# Shaping a minibinder against structural protein P5

A phenylalanine with several histidines for company marks our site on the target, structural protein P5. Facing it is a 76-residue minibinder with three helices.

Target sequence: MTAIQETRGIRNNNPGNIRHGDDWNGLAEKQPDASFCTFTEPRWGIRALAKTLLTYQRRRGIHTVRGIISRWAPPSENDTHSYIHHVAHFVGVDADETIRVEDHLFPLVSAIILHENGNNPYSNETILEAIRMARG

Starting binder: QRPLTSYEQFEVAADRYHSALREGASAATIERAFNEYQVAFAINWRDYYLGRYIEDRRQGRPPSRFARRAARIARQ

Predicted structure:
Amino acid sequence: MTAIQETRGIRNNNPGNIRHGDDWNGLAEKQPDASFCTFTEPRWGIRALAKTLLTYQRRRGIHTVRGIISRWAPPSENDTHSYIHHVAHFVGVDADETIRVEDHLFPLVSAIILHENGNNPYSNETILEAIRMARG
Amino acid sequence: QRPLTSYEQFEVAADRYHSALREGASAATIERAFNEYQVAFAINWRDYYLGRYIEDRRQGRPPSRFARRAARIARQ
């Protein structure tokens, strides 16, 4: 495995780079990053990412990769078109294809971690555990 | 004959992974294909965003946060 510089998101146990505001389970007592949450363990940060994606579909009716990523990473500060392309390609769907987020959660979460950090240092088991926690 | 680009390698890895799923390959085979695909994704991501960084700087545009990160990684 190629050595990768630890990113801010990985250091914060918050590989989705979730911003402050919500009272997530597993938030660390100390919050050293002014912009992004710090979690006590990776599974809590990954759970928060997964729950956010589930909430997009459940509460906002967002059901395509384009819709998900447009909300997750709006274009003003992001290369949102490239992000959409990379995630859709990774999941194996067209960006405008209607999907059930629940059915694609593992590759969606994995793709977002990869895109946000440039790598994914987490085992499949860690990600699947966090997803199970997010469901319930 | 020529070496594959990082994008072409990403597409090859994608095909292997999605074919393994479609064909119902063993769990071990699917896991290996997925891990290889994640590596190819990361390499293509870095090459893509480093290219974007260079172009954005040349054009006088502020680079995206991903382009800045890829440039930082490249300086390692």
């Amino acid at each position: 495995m190629t050595a990768i510089q630890e990113t801010r998101g990985i250091r914060n146990n918050n590989p989705g780079n979730i911003r402050h505001g919500d009272d997530w389970n597993g938030l660390a007592e100390k919050q050293p990053d002014a912009s992004f949450c710090t979690f006590t363990e990776p599974r809590w940060g990954i759970r928060a990412l997964a729950k956010t994606l589930l909430t997009y579909q459940r509460r906002r009716g967002i059901h395509t990769v384009r819709g998900i990523i447009s909300r997750w990473a709006p274009p003003s500060e992001n290369d949102t078109h490239s992000y959409i392309h990379h995630v859709a390609h990774f999941v194996g769907v067209d960006a405008d294809e209607t999907i059930r987020v629940e059915d694609h959660l593992f590759p969606l979460v994995s793709a977002i971690i990869l895109h946000e950090n440039g790598n994914n240092p987490y085992s499949n088991e860690t990600i699947l555990e966090a997803i199970r926690m997010a469901r319930g | 004959q020529r070496p594959l680009t990082s994008y072409e390698q990403f597409e090859v890895a994608a095909d292997r992974y999605h074919s393994a799923l479609r064909e119902g390959a063993s769990a071990a085979t699917i896991e290996r294909a997925f891990n290889e695909y994640q590596v190819a994704f990361a390499i293509n991501w870095r090459d893509y965003y480093l290219g974007r960084y260079i172009e954005d700087r040349r054009q006088g545009r502020p680079p995206s946060r991903f382009a800045r990160r890829a440039a930082r990684i490249a300086r390692q």

Every structure and binding outcome here is predicted by computer rather than measured. Each mutant is built on, and compared with, the best design so far, which we call the reference.

## 1. Q38E+F66M

What would you expect Q38E+F66M to do to binding, if anything?

Prediction: Probably weaken it. On binder helix 2, glutamate keeps glutamine's hydrogen bond to target N120. On helix 3, methionine still meets target H115 and E116 but loses the ring's contact with N78 and Y83. Either the new charge or the lost aromatic surface could be responsible. The starting design remains the reference.

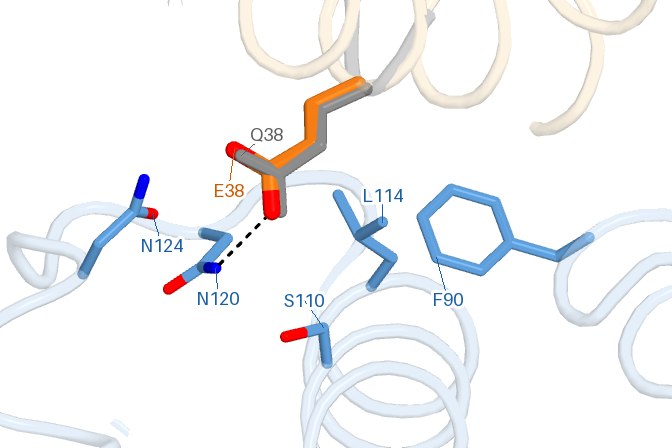
Q38E near target F90, L114 and N120, with the old side chain gray, the new one orange and target residues blue. Throughout, dashed lines are the polar contacts of just the one model drawn; only those that persist from model to model count as bonds in the text.

## 2. R72Y

Suppose the reference acquires R72Y. Which way would binding move?

Prediction: Upward, most likely. The arginine on helix 3 has no lasting partner, whereas tyrosine rests against target I4 and hydrogen-bonds to the backbone of Q5. Binder R69 gains a bond to that backbone too. A stiff ring with a polar tip plausibly suits this loop better than a flexible charged chain. R72Y is carried forward.

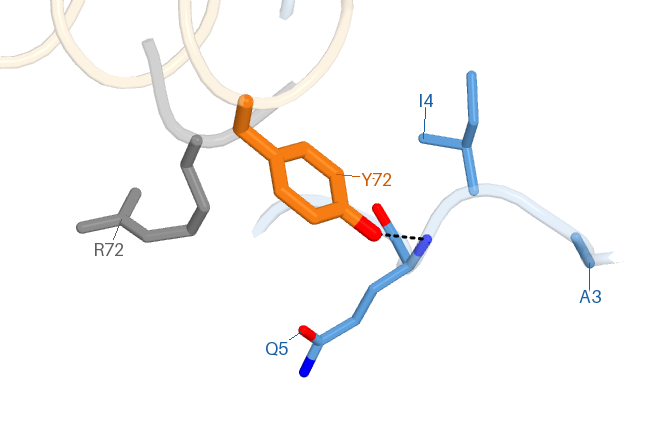
R72Y beside target A3, I4 and Q5.

## 3. Q38W

Is the Q38W mutant expected to bind more tightly than the reference?

Prediction: No, far less tightly. Tryptophan keeps contact with target F90 and L114 and reaches S110, but forfeits the hydrogen bond to N120. Binder H18 and W45 also lose their bonds to the target backbone, suggesting that the bulky ring disturbs the surrounding fit. We keep glutamine.

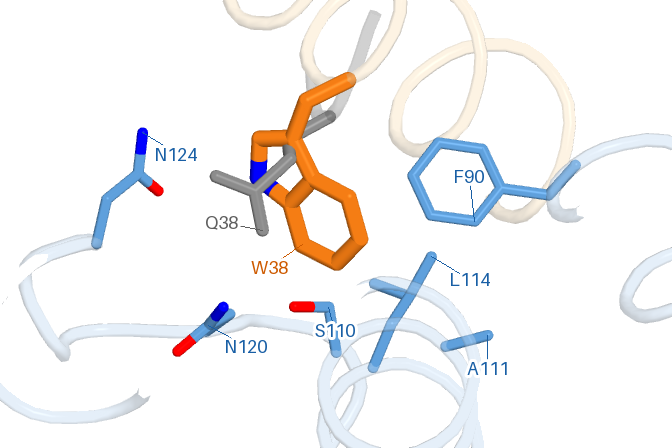
Q38W among target F90, S110, L114 and N120.

## 4. Y49A+R52K

What does Y49A+R52K do to predicted binding?

Prediction: It weakens it greatly. In the reference, binder Y49 lies against target H115 and hydrogen-bonds to it, while binder R52, further along helix 2, bonds to target N78. The mutant cannot be placed reliably, so we have no new contacts to read. Losing the tyrosine's ring and hydroxyl is a plausible cause, but lysine may contribute. Neither is kept.

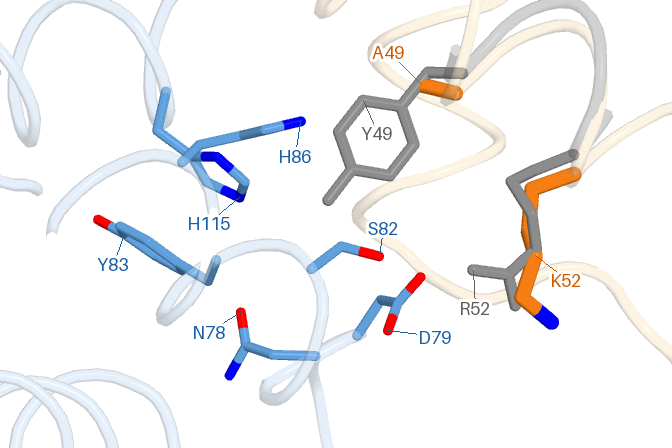
Y49A+R52K near target N78, D79 and H115.

## 5. A14Q+R65E

What effect, if any, would you expect from A14Q+R65E?

Prediction: Probably much weaker binding. Binder A14, on helix 1, only grazes target H89, while binder R65, on helix 3, forms a salt bridge with target E116. No trustworthy arrangement emerges for the mutant. Glutamate may repel the former partner, and glutamine may crowd the space alanine occupies. The reference stands.

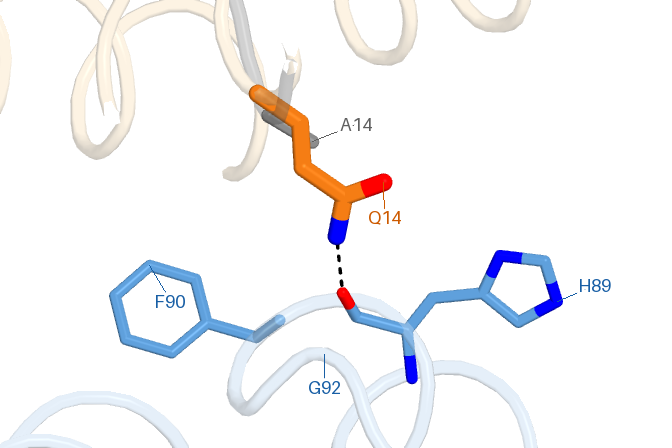
A14Q near target H89, F90 and G92.

## 6. E31D+N44H

If the reference takes on E31D+N44H, where would binding go?

Prediction: Most likely up. Both helix 2 positions turn a glancing contact into a hydrogen bond, aspartate with target N124 and histidine with target H86. Binder Y49 also settles against that H86. The new polar groups seem better positioned for their partners, though we cannot divide the credit. Both join the reference.

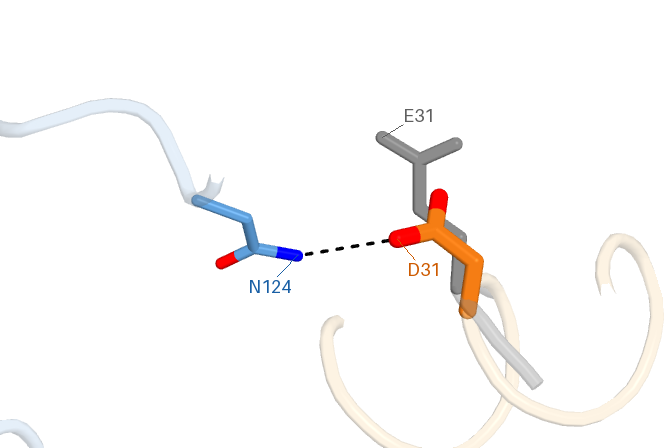
E31D beside target N124.

## 7. E11Y+F34L

Should the E11Y+F34L mutant hold the target more tightly than the reference does?

Prediction: No, less tightly. Tyrosine on helix 1 makes fuller contact with target H89 than glutamate does. Leucine on helix 2 retains target F90 and F106 but gives up S110 and N124. Binder F41 also leaves target H115, and binder Y49 leaves target D79 and H86. These losses may outweigh the gains, but neither mutation is isolated. Both are dropped.

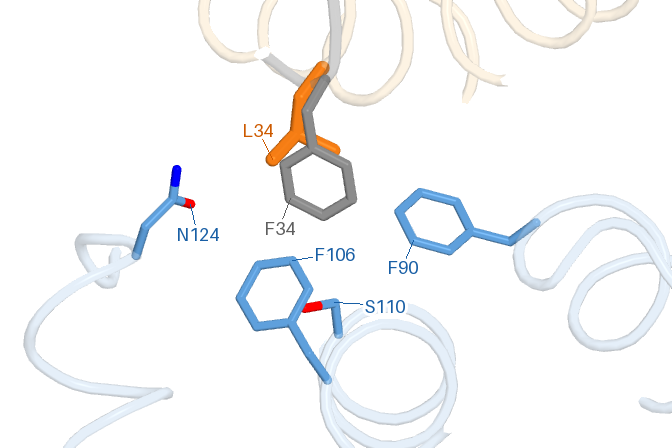
F34L among target F90, F106, S110 and N124.

## 8. Y48N

What does Y48N do to modelled binding?

Prediction: It weakens it sharply. The helix 2 tyrosine covers target S82 and H86 and hydrogen-bonds to the serine, while asparagine hardly reaches either. Binder Y72 also loses its bond to target Q5. Being polar is apparently insufficient here without the ring's length and flat face. Tyrosine stays.

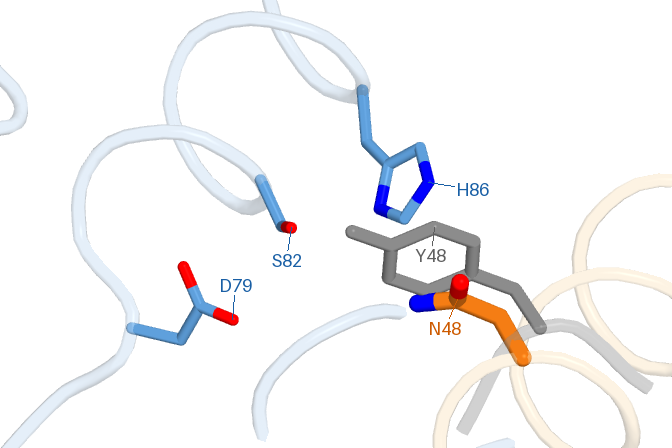
Y48N facing target D79, S82 and H86.

## 9. Y48N+R69S

What would you expect of Y48N+R69S?

Prediction: Probably a large loss of binding. Asparagine again fails to replace tyrosine at target S82 and H86. Serine on helix 3 gives up arginine's bond to the backbone of target Q5 and its contact with T7. Since Y48N alone brings a large predicted loss, we learn little about R69S. Neither is retained.

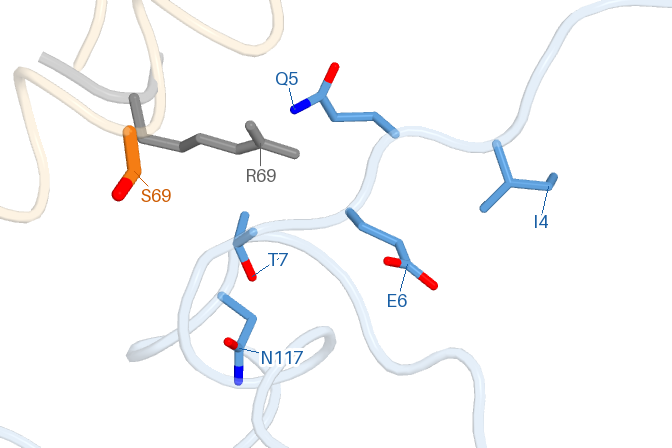
R69S near target Q5, T7 and N117.

## 10. D31A+N35F

Imagine adding D31A+N35F. In which direction would binding move?

Prediction: Downward, most likely. Alanine cannot make aspartate's hydrogen bond to target N124. One turn along helix 2, phenylalanine replaces an asparagine that brushes the same residue, and finds no stable partner. This edge of the site may prefer polar side chains. The reference is unchanged.

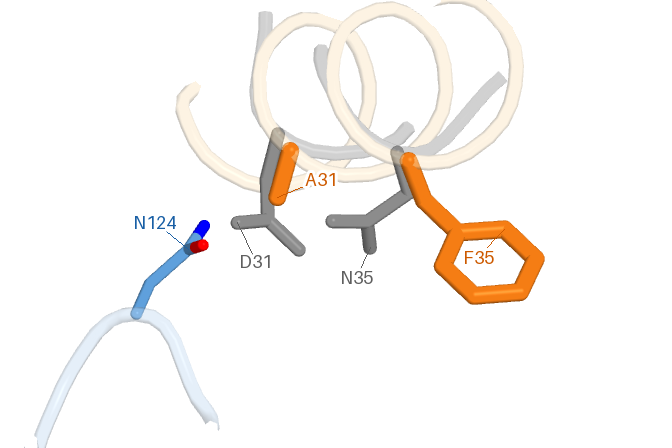
D31A+N35F beside target N124.

## 11. E23R

Is the E23R mutant predicted to bind more tightly than the reference?

Prediction: No, about as tightly. Neither side chain at this helix 1 position engages the target consistently, which probably explains why reversing the charge matters so little. We keep glutamate.

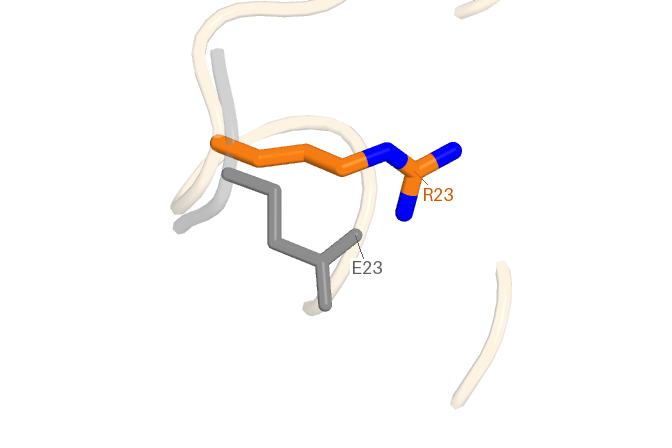
E23R, with no target residue close enough to draw.

## 12. E11K

What does E11K do to computed binding?

Prediction: It weakens it. Glutamate and lysine both merely skim target H89, so the contacts do not explain the result. The reference stays as it is.

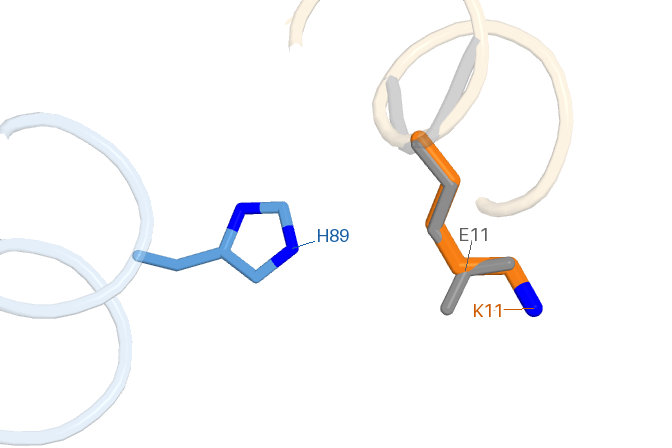
E11K beside target H89.

## 13. N35Y+W45N

How would you expect N35Y+W45N to affect binding, if at all?

Prediction: Probably weaken it severely. Tyrosine loses asparagine's faint contact with target N124. Binder W45, on helix 2, lies over target H115 and G118 and bonds to the H115 backbone, whereas its replacement touches target H86 instead. Binder H18 and H44 lose hydrogen bonds too. Removing the broad indole ring seems the likelier cause, although the pair cannot prove it. Both are discarded.

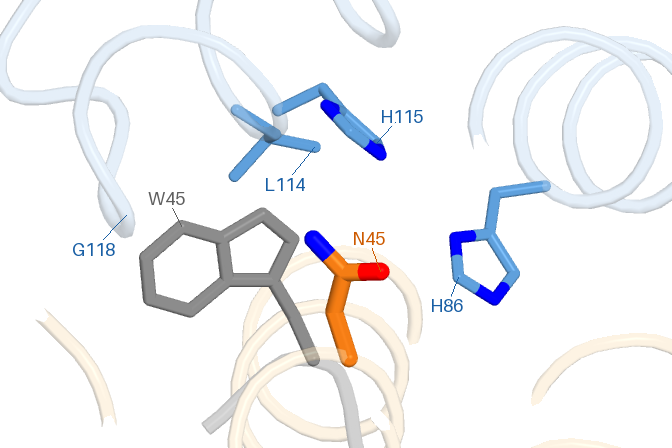
W45N among target H86, L114, H115 and G118.

## 14. F34M+Y37L

Were the reference to acquire F34M+Y37L, which way would binding shift?

Prediction: Most likely upward. Methionine keeps target F90 and F106, trading S110 and N124 for P107. Leucine, also on helix 2, stays against target F90 without tyrosine's backbone hydrogen bonds. Meanwhile, binder H18 gains bonds to the backbone of target V91 and G92, and binder Q38 to target N124. Slimmer hydrophobic side chains may let these neighbours settle better. Both are carried forward, with the credit undivided.

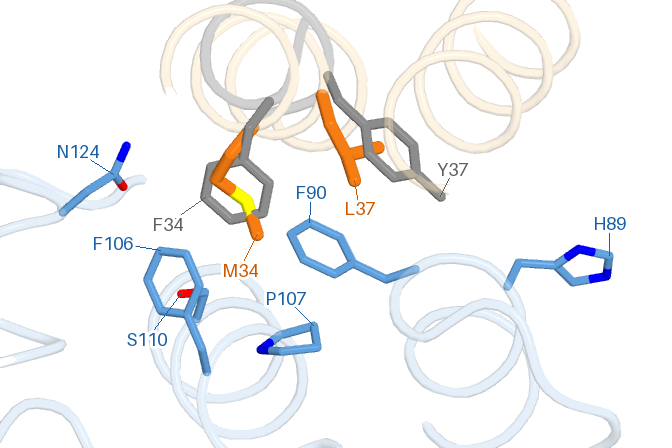
F34M+Y37L near target H89, F90, F106 and P107.

## 15. Q76F

Would the Q76F mutant bind more tightly than the reference?

Prediction: No, roughly as tightly. The binder's terminal glutamine touches target I4, and phenylalanine extends that contact to M1 and T2. Chain ends are often mobile, so contact between them may be worth little. Glutamine remains.

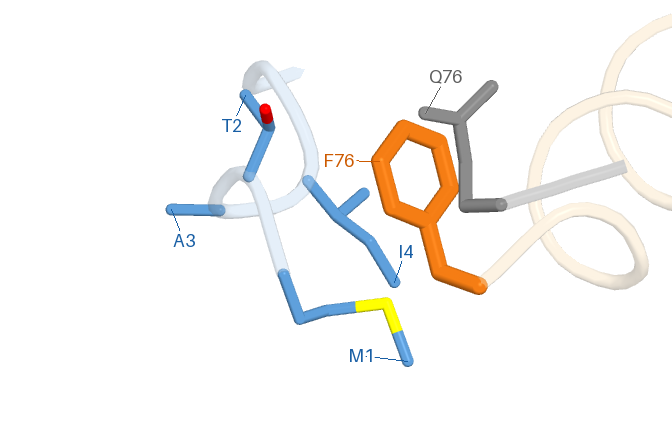
Q76F beside target M1, T2, A3 and I4.

## 16. R52N+R69L

What does R52N+R69L do to predicted binding?

Prediction: Nothing notable; it holds steady. Binder R52 now has a salt bridge to target D79 and a hydrogen bond to S82, and asparagine loses both. Leucine exchanges target Q5 and T7 for N117. Either these arginine contacts are dispensable, perhaps because water competes for them, or the mutations offset each other. Neither is adopted.

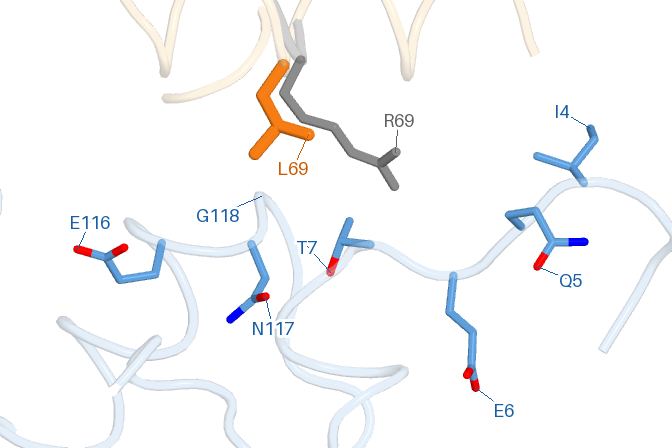
R69L near target Q5, T7 and N117.

## 17. Q38K+R52N

What change in binding, if any, would you expect from Q38K+R52N?

Prediction: Probably none. Lysine leaves target F90 and L114 but hydrogen-bonds to N124 and the backbone of Y122. Asparagine again gives up target D79 and S82. A slender hydrogen-bond donor may be an adequate substitute for glutamine, at least in this pairing. The reference stands.

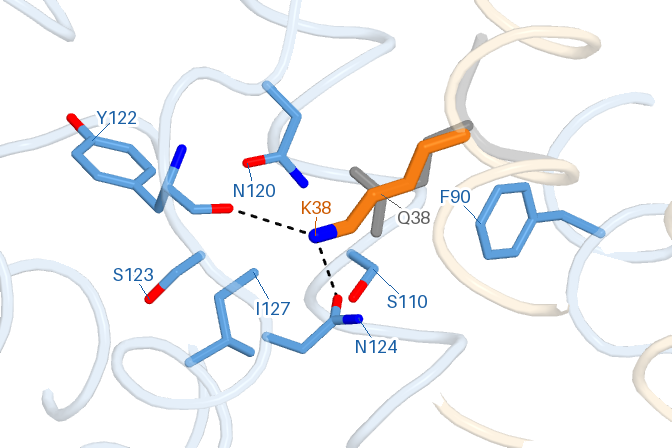
Q38K among target F90, N120, Y122 and N124.

## What the target wants

The best design is mutant 14, carrying E31D+F34M+Y37L+N44H+R72Y. It is predicted to bind far better than the start, and its interface is modelled with confidence.

Final binder: QRPLTSYEQFEVAADRYHSALREGASAATIDRAMNELQVAFAIHWRDYYLGRYIEDRRQGRPPSRFARRAAYIARQ

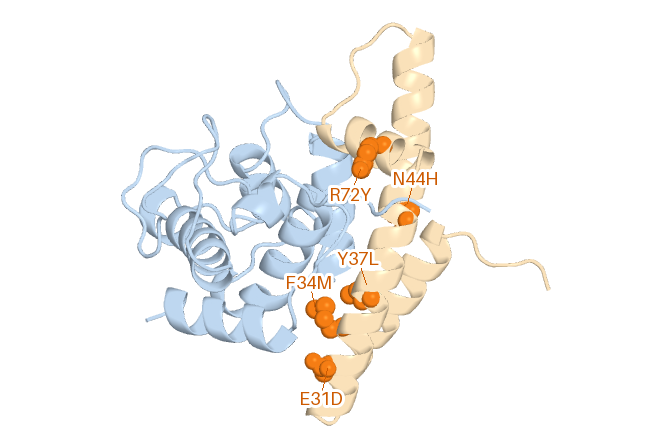
The final complex, with the target pale blue, the binder pale orange and side chains that differ from the start as orange spheres.

The predictions favor an interface carried by binder helix 2. Its hydrophobic M34, L37 and F41 gather around target F90, while its aromatic W45, Y48 and Y49 bring rings and hydrogen bonds to the patch formed by target S82, H86 and H115. Of these, only binder Y48 is tested alone. Polar partners complete the helix: binder D31 for target N124, binder Q38 for target N120, and binder H44 for target H86.

On the flanks, the favored design has binder H18 bonding to the target backbone from F90 to G92, a positive binder R65 opposite target E116, and binder Y72 reaching the backbone of target Q5.

The predictions argue against tryptophan at binder position 38, lysine at 11 and a short side chain at 48. Less directly, through paired mutations, they discourage shrinking 45 or 49, making 65 negative, or making 31 and 35 hydrophobic.